# Fitting a nanobody to a DUF2288 domain

How does a binder cover a greasy patch of protein when charged side chains sit right beside it? That was the problem posed by this site on a DUF2288 domain-containing protein from Pseudomonadota. Its helices and strands offered methionine, leucine, isoleucine and tryptophan, alongside aspartates and a lysine. Burying hydrocarbon generally pays, but taking water away from a charge is costly unless a partner replaces it.

The target sequence: MADSPEQLRARLEAETGPISWSELERHFARGVVIHVARELDLVEVAARMVEDDKDTMTSWLDTGQVNPATDEQARDWQDRSARFRAVVAAPWVVVQEQ

The starting nanobody: QVQLQESGGGLVQSGGSLRLSCAASRNLFGFLEMGWYRQAPGNQRELVASISFNDRTDYVDSVKGRFTISRDIAENTVYLQMNSLNPEDTAVYYCKGEYYSGGRTYDYWGKGTQVTVSS

Folding the sequences together gives this model.
Amino acid sequence: MADSPEQLRARLEAETGPISWSELERHFARGVVIHVARELDLVEVAARMVEDDKDTMTSWLDTGQVNPATDEQARDWQDRSARFRAVVAAPWVVVQEQ
Amino acid sequence: QVQLQESGGGLVQSGGSLRLSCAASRNLFGFLEMGWYRQAPGNQRELVASISFNDRTDYVDSVKGRFTISRDIAENTVYLQMNSLNPEDTAVYYCKGEYYSGGRTYDYWGKGTQVTVSS
């Protein structure tokens, strides 16, 4: 049985946790890291991804608020030893810098 | 700018297998959906299999259980594993990507790769 919207959000919230760049780096090497802008709700983004909400995803891609992590970003994160909140919306690791 | 390049087609005997590859020039996240289509002589191009950005897949009934669409995100590549091939699978196979940019969907197609199944 598929989760209700409330059940999905609760599950994603419970699975959200901290990750450092050093832990995230192997996922970045696999190309699966999706960066979320600080003004967005990380869990809501993950929920829209799990729900295959293409209209909302298109809007976020267009504004640059949700994008695959770039090499330039990765270099910046490494230089600053950045830390993140992360949640999985398989196959993607969705992250937001703290 | 966005490019899709198929490979892996060829001649194979009935009952055999082939694996098609479609290399994309962008991270696969930007393709909110990708798929394989095929066109046999005298027919319209038809969907064979699709895969969404979150790995949800779909298949036309005639290939279910025989074909598997998959991808390697690190290599920006989508695959079609074709098993138990029969002559009815003979066609040019095309990779298609639905790429979202600037508030619009753009359809990108590869050049196609020929699959010929002999009896």

The structures and binding outcomes here were all computed, not measured. A script chose the replacements, and each candidate was built on the best design so far, the working design. Residues are numbered sequentially along each chain, not by an antibody scheme.

## 1. R56K

We begin in the binder's CDR2, where R56 hydrogen-bonded to the backbone of target V50 and rested against target D52. The model's verdict on R56K was improved binding, and the replacement was kept.

The lysine only grazed target V50, E51 and D52. It may have supplied positive charge near those acids without being pinned down, but the contacts alone did not explain the gain.

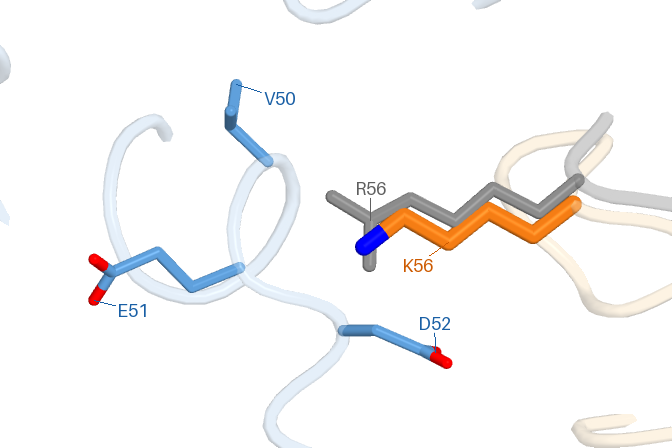
R56K beside target V50, E51 and D52, with the old side chain in gray, the new one in orange and target residues in blue. The close-ups each come from a single predicted structure, whose polar contacts are dashed; the description keeps to bonds found in a majority of the models.

## 2. Y100F

In CDR3, Y100 lay against the target's helical residues T58, L61 and D62. Edited by Y100F, the binder was predicted to bind less strongly, so tyrosine stayed.

Phenylalanine touched the same residues. Perhaps the hydroxyl suited this partly polar surface, although no hydrogen bond to the target accounted for that.

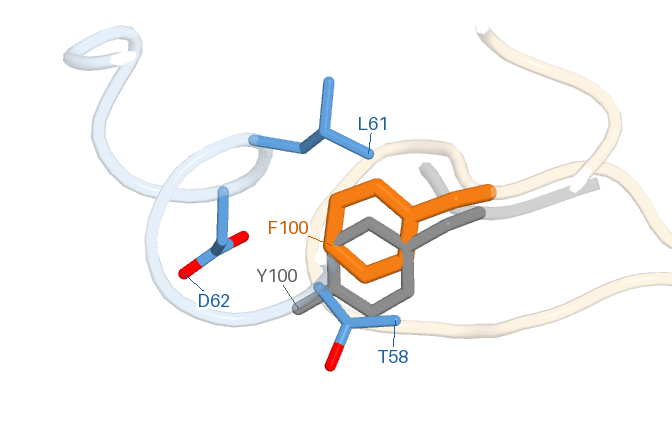
Y100F with target T58, L61 and D62.

## 3. F29Q

Now to CDR1, where F29 nestled among target I34, M49, M57, L61, V66, P68 and W92. The prediction classed F29Q as sharply affinity-lowering, and it was dropped.

No reliable pose emerged. Presumably a polar amide was a poor substitute for a ring in such oily surroundings.

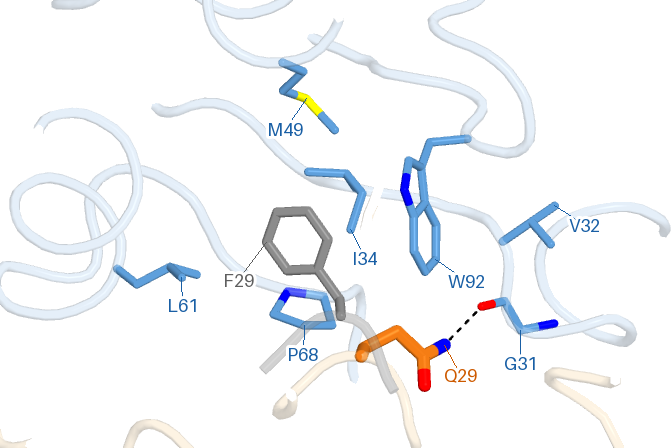
F29Q with target residues including I34, M49, L61 and W92.

## 4. F29W

What about a larger ring in that same hydrophobic pocket? Predicted binding by the F29W candidate fell far behind that of the working design, which kept its phenylalanine.

The complex could not be modelled with confidence. Tryptophan is aromatic too, so the likely trouble was its size or shape.

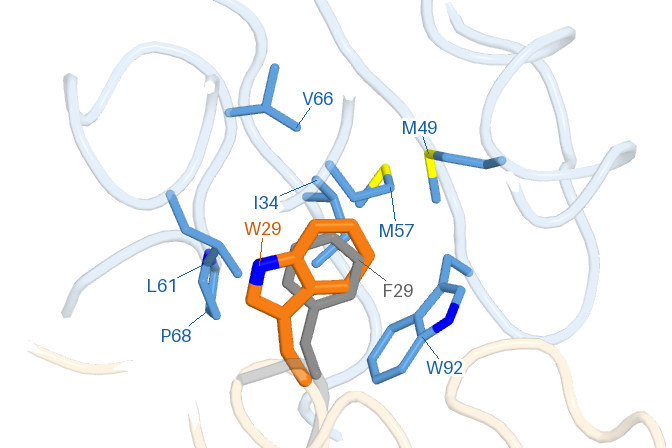
F29W with target residues including I34, M49, M57 and W92.

## 5. F29R

F29R offered the nonpolar neighbours of binder F29 a long, positively charged side chain. In silico, affinity declined steeply relative to the working design, and the candidate was set aside.

Its placement on the target was uncertain. Burying a charge among hydrocarbon groups would probably have cost too much.

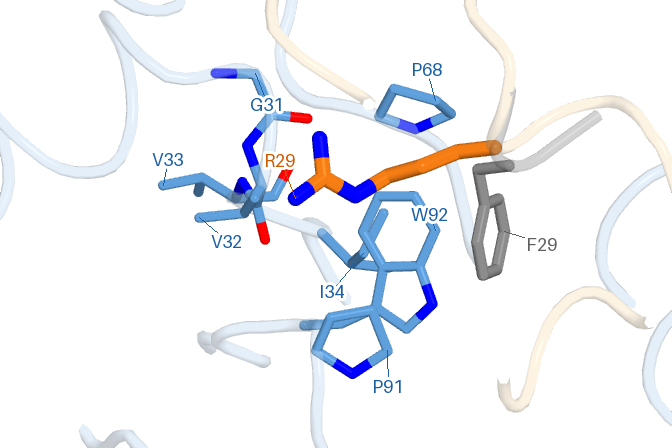
F29R laid onto the earlier design's pose, with target residues including V32, I34, P68 and W92.

## 6. F29L

F29L exchanged the ring in that pocket for a smaller, branched hydrocarbon. This candidate was predicted to associate less readily than the working design and was not kept, though the loss was milder than with glutamine, tryptophan or arginine.

Leucine still reached target I34, P68 and W92, but no longer M49, M57, L61 or V66. Binder E33 and F53 gained contact with target K54. Apparently leucine was greasy enough to hold a pose but too small to fill the pocket.

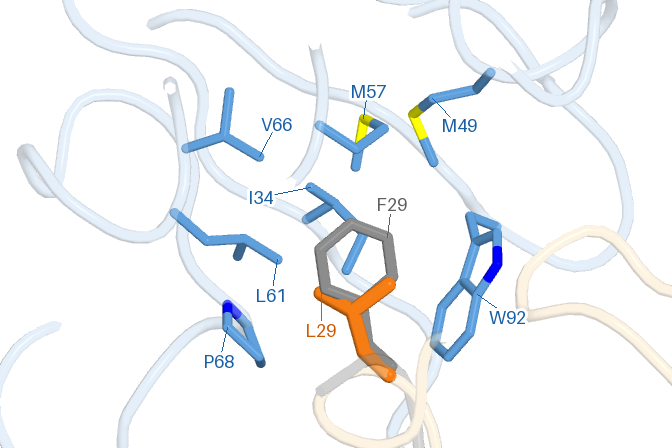
F29L with target I34, M49, M57, L61, V66, P68 and W92.

## 7. G30F, N54S and Y100F

This candidate changed every CDR at once. Binder G30 had made no lasting contact, N54 had hydrogen-bonded to the backbone of target M49, and Y100 had lain on target T58, L61 and D62. For G30F, N54S and Y100F together, the model returned improved binding, and all three entered the working design.

F30 now covered target L61 and P68, extending the hydrophobic contact beside binder F29. S54 traded the backbone bond for packing and a hydrogen bond with target D52, while F100 kept the tyrosine's neighbours. Binder S52 also gained a hydrogen bond to target D52, and binder F53 met target K54.

Since Y100F alone had been unfavorable, the gain plausibly came from the added ring, the hydroxyls around the aspartate, or both. Neither G30F nor N54S was tried separately.

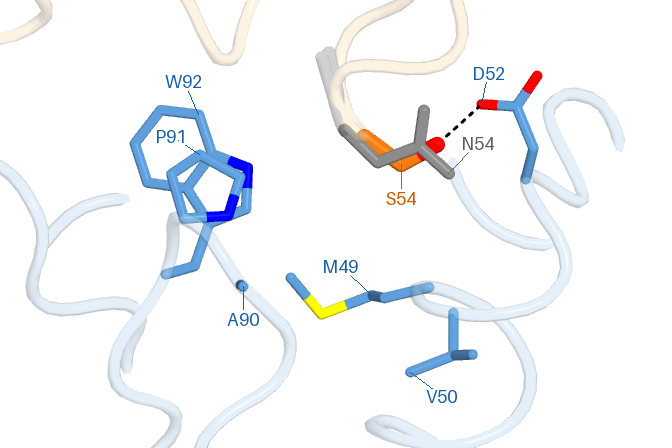
N54S with target residues including M49, V50, D52 and W92.

## 8. E98Q

E98, in CDR3, had no regular partner on the target. With E98Q, which turned its acid into a neutral amide, the binder was expected to bind more strongly. This became the working design.

Q98 merely brushed target K54, which hardly explained the result. Removing a charge may have eased burial near the interface or helped the loop settle.

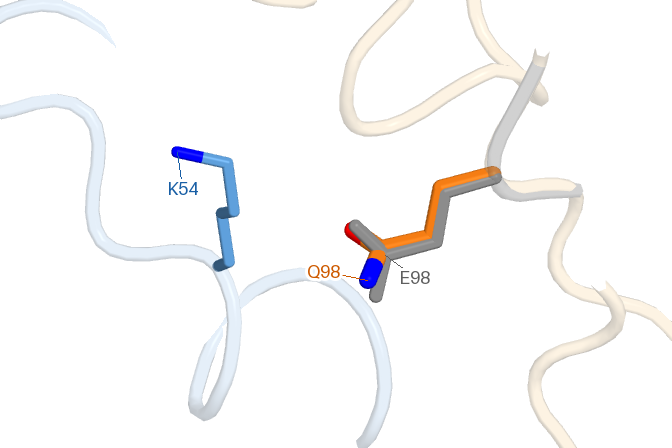
E98Q with target K54.

## 9. F29Q

F29Q came up again, now with binder F30 next door and F29 contacting target I34, M49, M57, L61, P68 and W92. It was computed to be strongly affinity-lowering and was discarded.

Once more there was no trustworthy pose. The neighbouring ring evidently could not stand in for the one in the pocket.

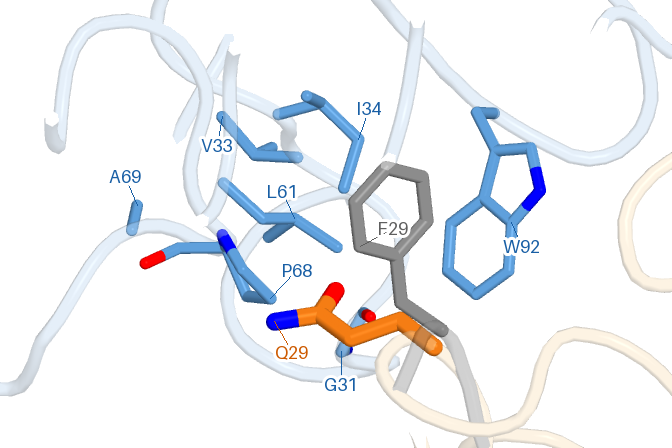
F29Q laid onto the earlier design's pose, with target residues including I34, L61, P68 and W92.

## 10. Y106S

Y106S removed a CDR3 ring that had no sustained contact with the target. Predicted binding resembled that of the working design, which was left unchanged.

Serine found no partner either, although binder S54 picked up packing against target D52. Position 106 seemed to contribute little to the interface.

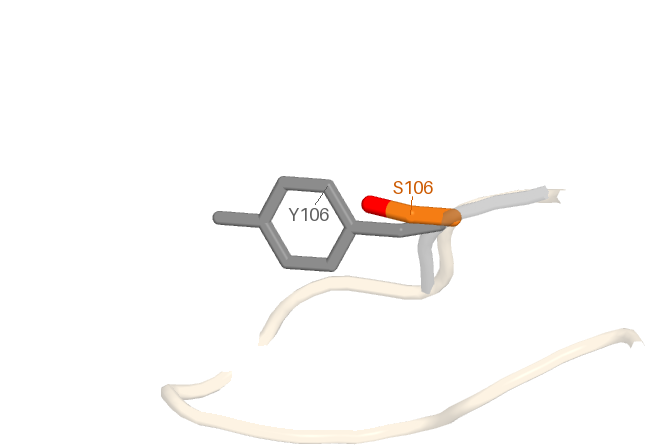
Y106S, with no target residue close enough to be drawn.

## 11. L28I

L28, in CDR1, only skimmed target W92, and L28I moved its branch point one carbon closer to the backbone. Computed affinity dropped far below that of the working design, so leucine remained.

Isoleucine skimmed the same tryptophan, but binder N27 lost its hydrogen bond to the backbone of target G31. Around target D52, binder S54 gained packing and binder E33 was no longer close. One reading is that branching beside the backbone disturbed the loop carrying binder F29 and F30.

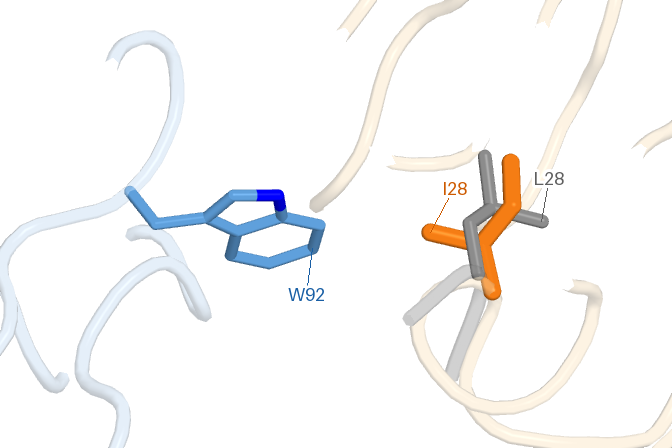
L28I with target W92.

## 12. E33A

E33, also in CDR1, had mixed company: it formed a salt bridge with target K54 but sat near the like charge of target D52. The E33A candidate was modelled as associating far less readily than the working design, and was rejected.

Alanine made no persistent contact. The salt bridge and the packing against that lysine were probably worth much more than any relief from repulsion.

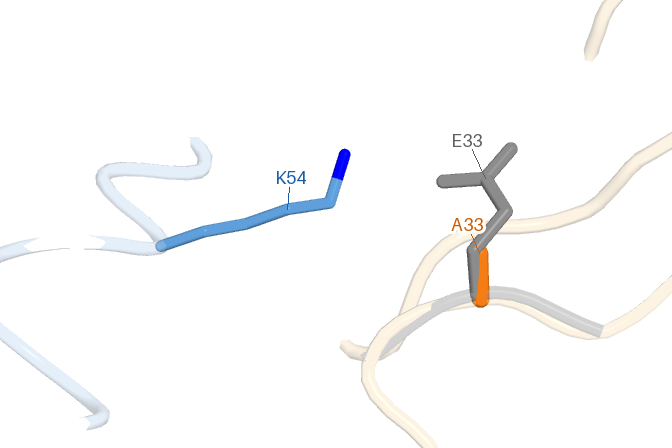
E33A with target K54.

## 13. F29N

F29N put a short amide where the ring had met the target's hydrophobic pocket. The model reported severely impaired binding, and phenylalanine stayed.

No dependable arrangement was found. Like glutamine, asparagine was presumably too polar, and it had even less bulk to offer.

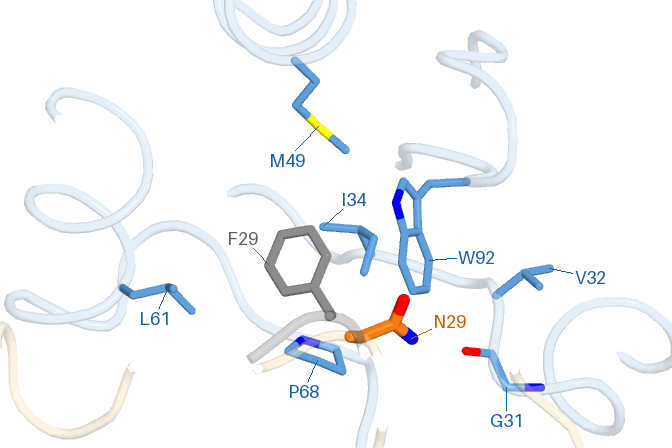
F29N laid onto the earlier design's pose, with target residues including I34, M49, L61 and W92.

## 14. F29Q, E33A and T105N

Here the replacements involved the pocket ring F29, the salt-bridging E33, and T105, a CDR3 residue without a steady target partner. Carrying F29Q, E33A and T105N, the binder was predicted to bind far less strongly, and none was retained.

The pose was unresolved. F29Q and E33A had each been very damaging alone, so nothing could be concluded about T105N.

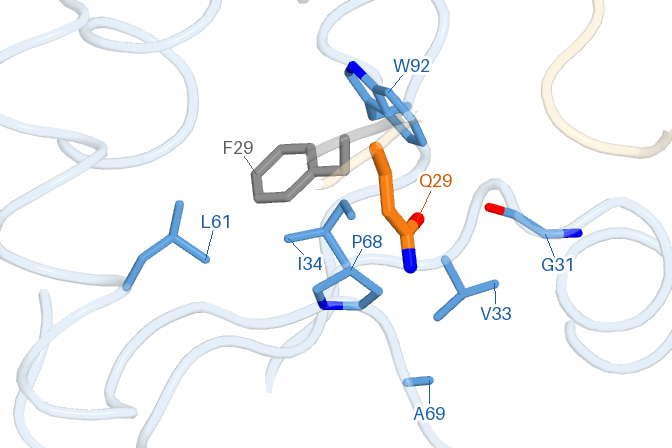
F29Q, with the candidate laid onto the earlier design's pose, near target residues including I34, L61, P68 and W92.

## 15. L28I, L32P and S54A

In CDR1, L28 lightly touched target W92 and L32 leaned on target K54 and T58; in CDR2, S54 hydrogen-bonded to target D52. The combination of L28I, L32P and S54A was classed by prediction as heavily affinity-lowering, and the working design stood.

I28 had no stable contact, P32 scarcely reached the leucine's partners, and A54 touched target D52 without a hydrogen bond. Binder N27 lost its bond to target G31, binder D55 left target P91, and binder E33 no longer lay near target D52. L28I could have been enough to cause the decline, so any cost of the proline or the missing hydroxyl remained unknown.

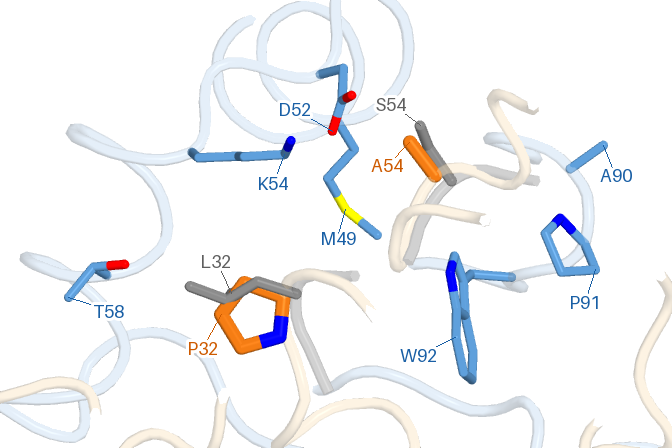
S54A and L32P with target residues including D52, K54, T58 and P91.

## 16. F53V

F53, in CDR2, spread across target M49, D52, K54 and M57, while its backbone hydrogen-bonded to target W92. Predicted binding by the F53V candidate trailed the working design by a wide margin, and it was not adopted.

Valine packed only against target W92, and the nanobody shifted. Binder L32 and E33 lost their packing on target K54, and E33 moved away from target D52. The ring probably both filled space and helped set the binder's orientation.

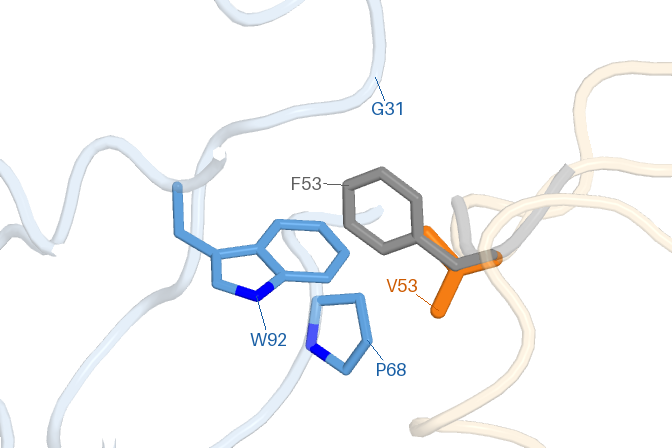
F53V, with the old binder laid onto the new pose, near target G31, P68 and W92.

## What this target wants from a binder

The best design overall was candidate 8, carrying G30F, N54S, R56K, E98Q and Y100F. Its predicted binding was far better than that of the starting nanobody, and its interface was modelled with confidence.

Its sequence: QVQLQESGGGLVQSGGSLRLSCAASRNLFFFLEMGWYRQAPGNQRELVASISFSDKTDYVDSVKGRFTISRDIAENTVYLQMNSLNPEDTAVYYCKGQYFSGGRTYDYWGKGTQVTVSS

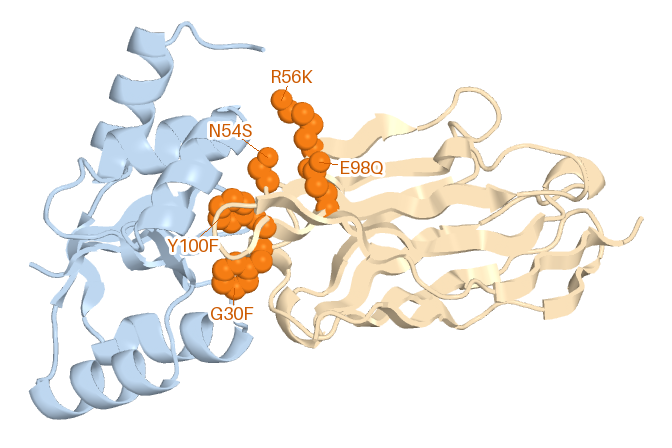
The whole final complex, with the target in pale blue, the binder in pale orange and side chains that differ from the start as orange spheres.

So what should we take away? The predictions favored phenylalanine at binder position 29, in the pocket lined by target I34, M49, M57, L61, P68 and W92, and another at position 53, across target M49 and M57. Beside that hydrophobic core, they favored glutamate at binder position 33 to pair with target K54.

Binder F30, over target L61 and P68, and binder S54, bonded to target D52, were favored as part of a package with F100, which was unfavorable alone. At the binder's fringe, lysine at 56 and neutral glutamine at 98 were preferred, for less obvious reasons.

The predictions argued against polar, charged, larger or smaller side chains at binder position 29, against shrinking F53 to valine, and against giving up the E33 salt bridge. They also favored leucine over isoleucine at position 28, a reminder that a residue hardly touching the target may still hold its neighbours in place.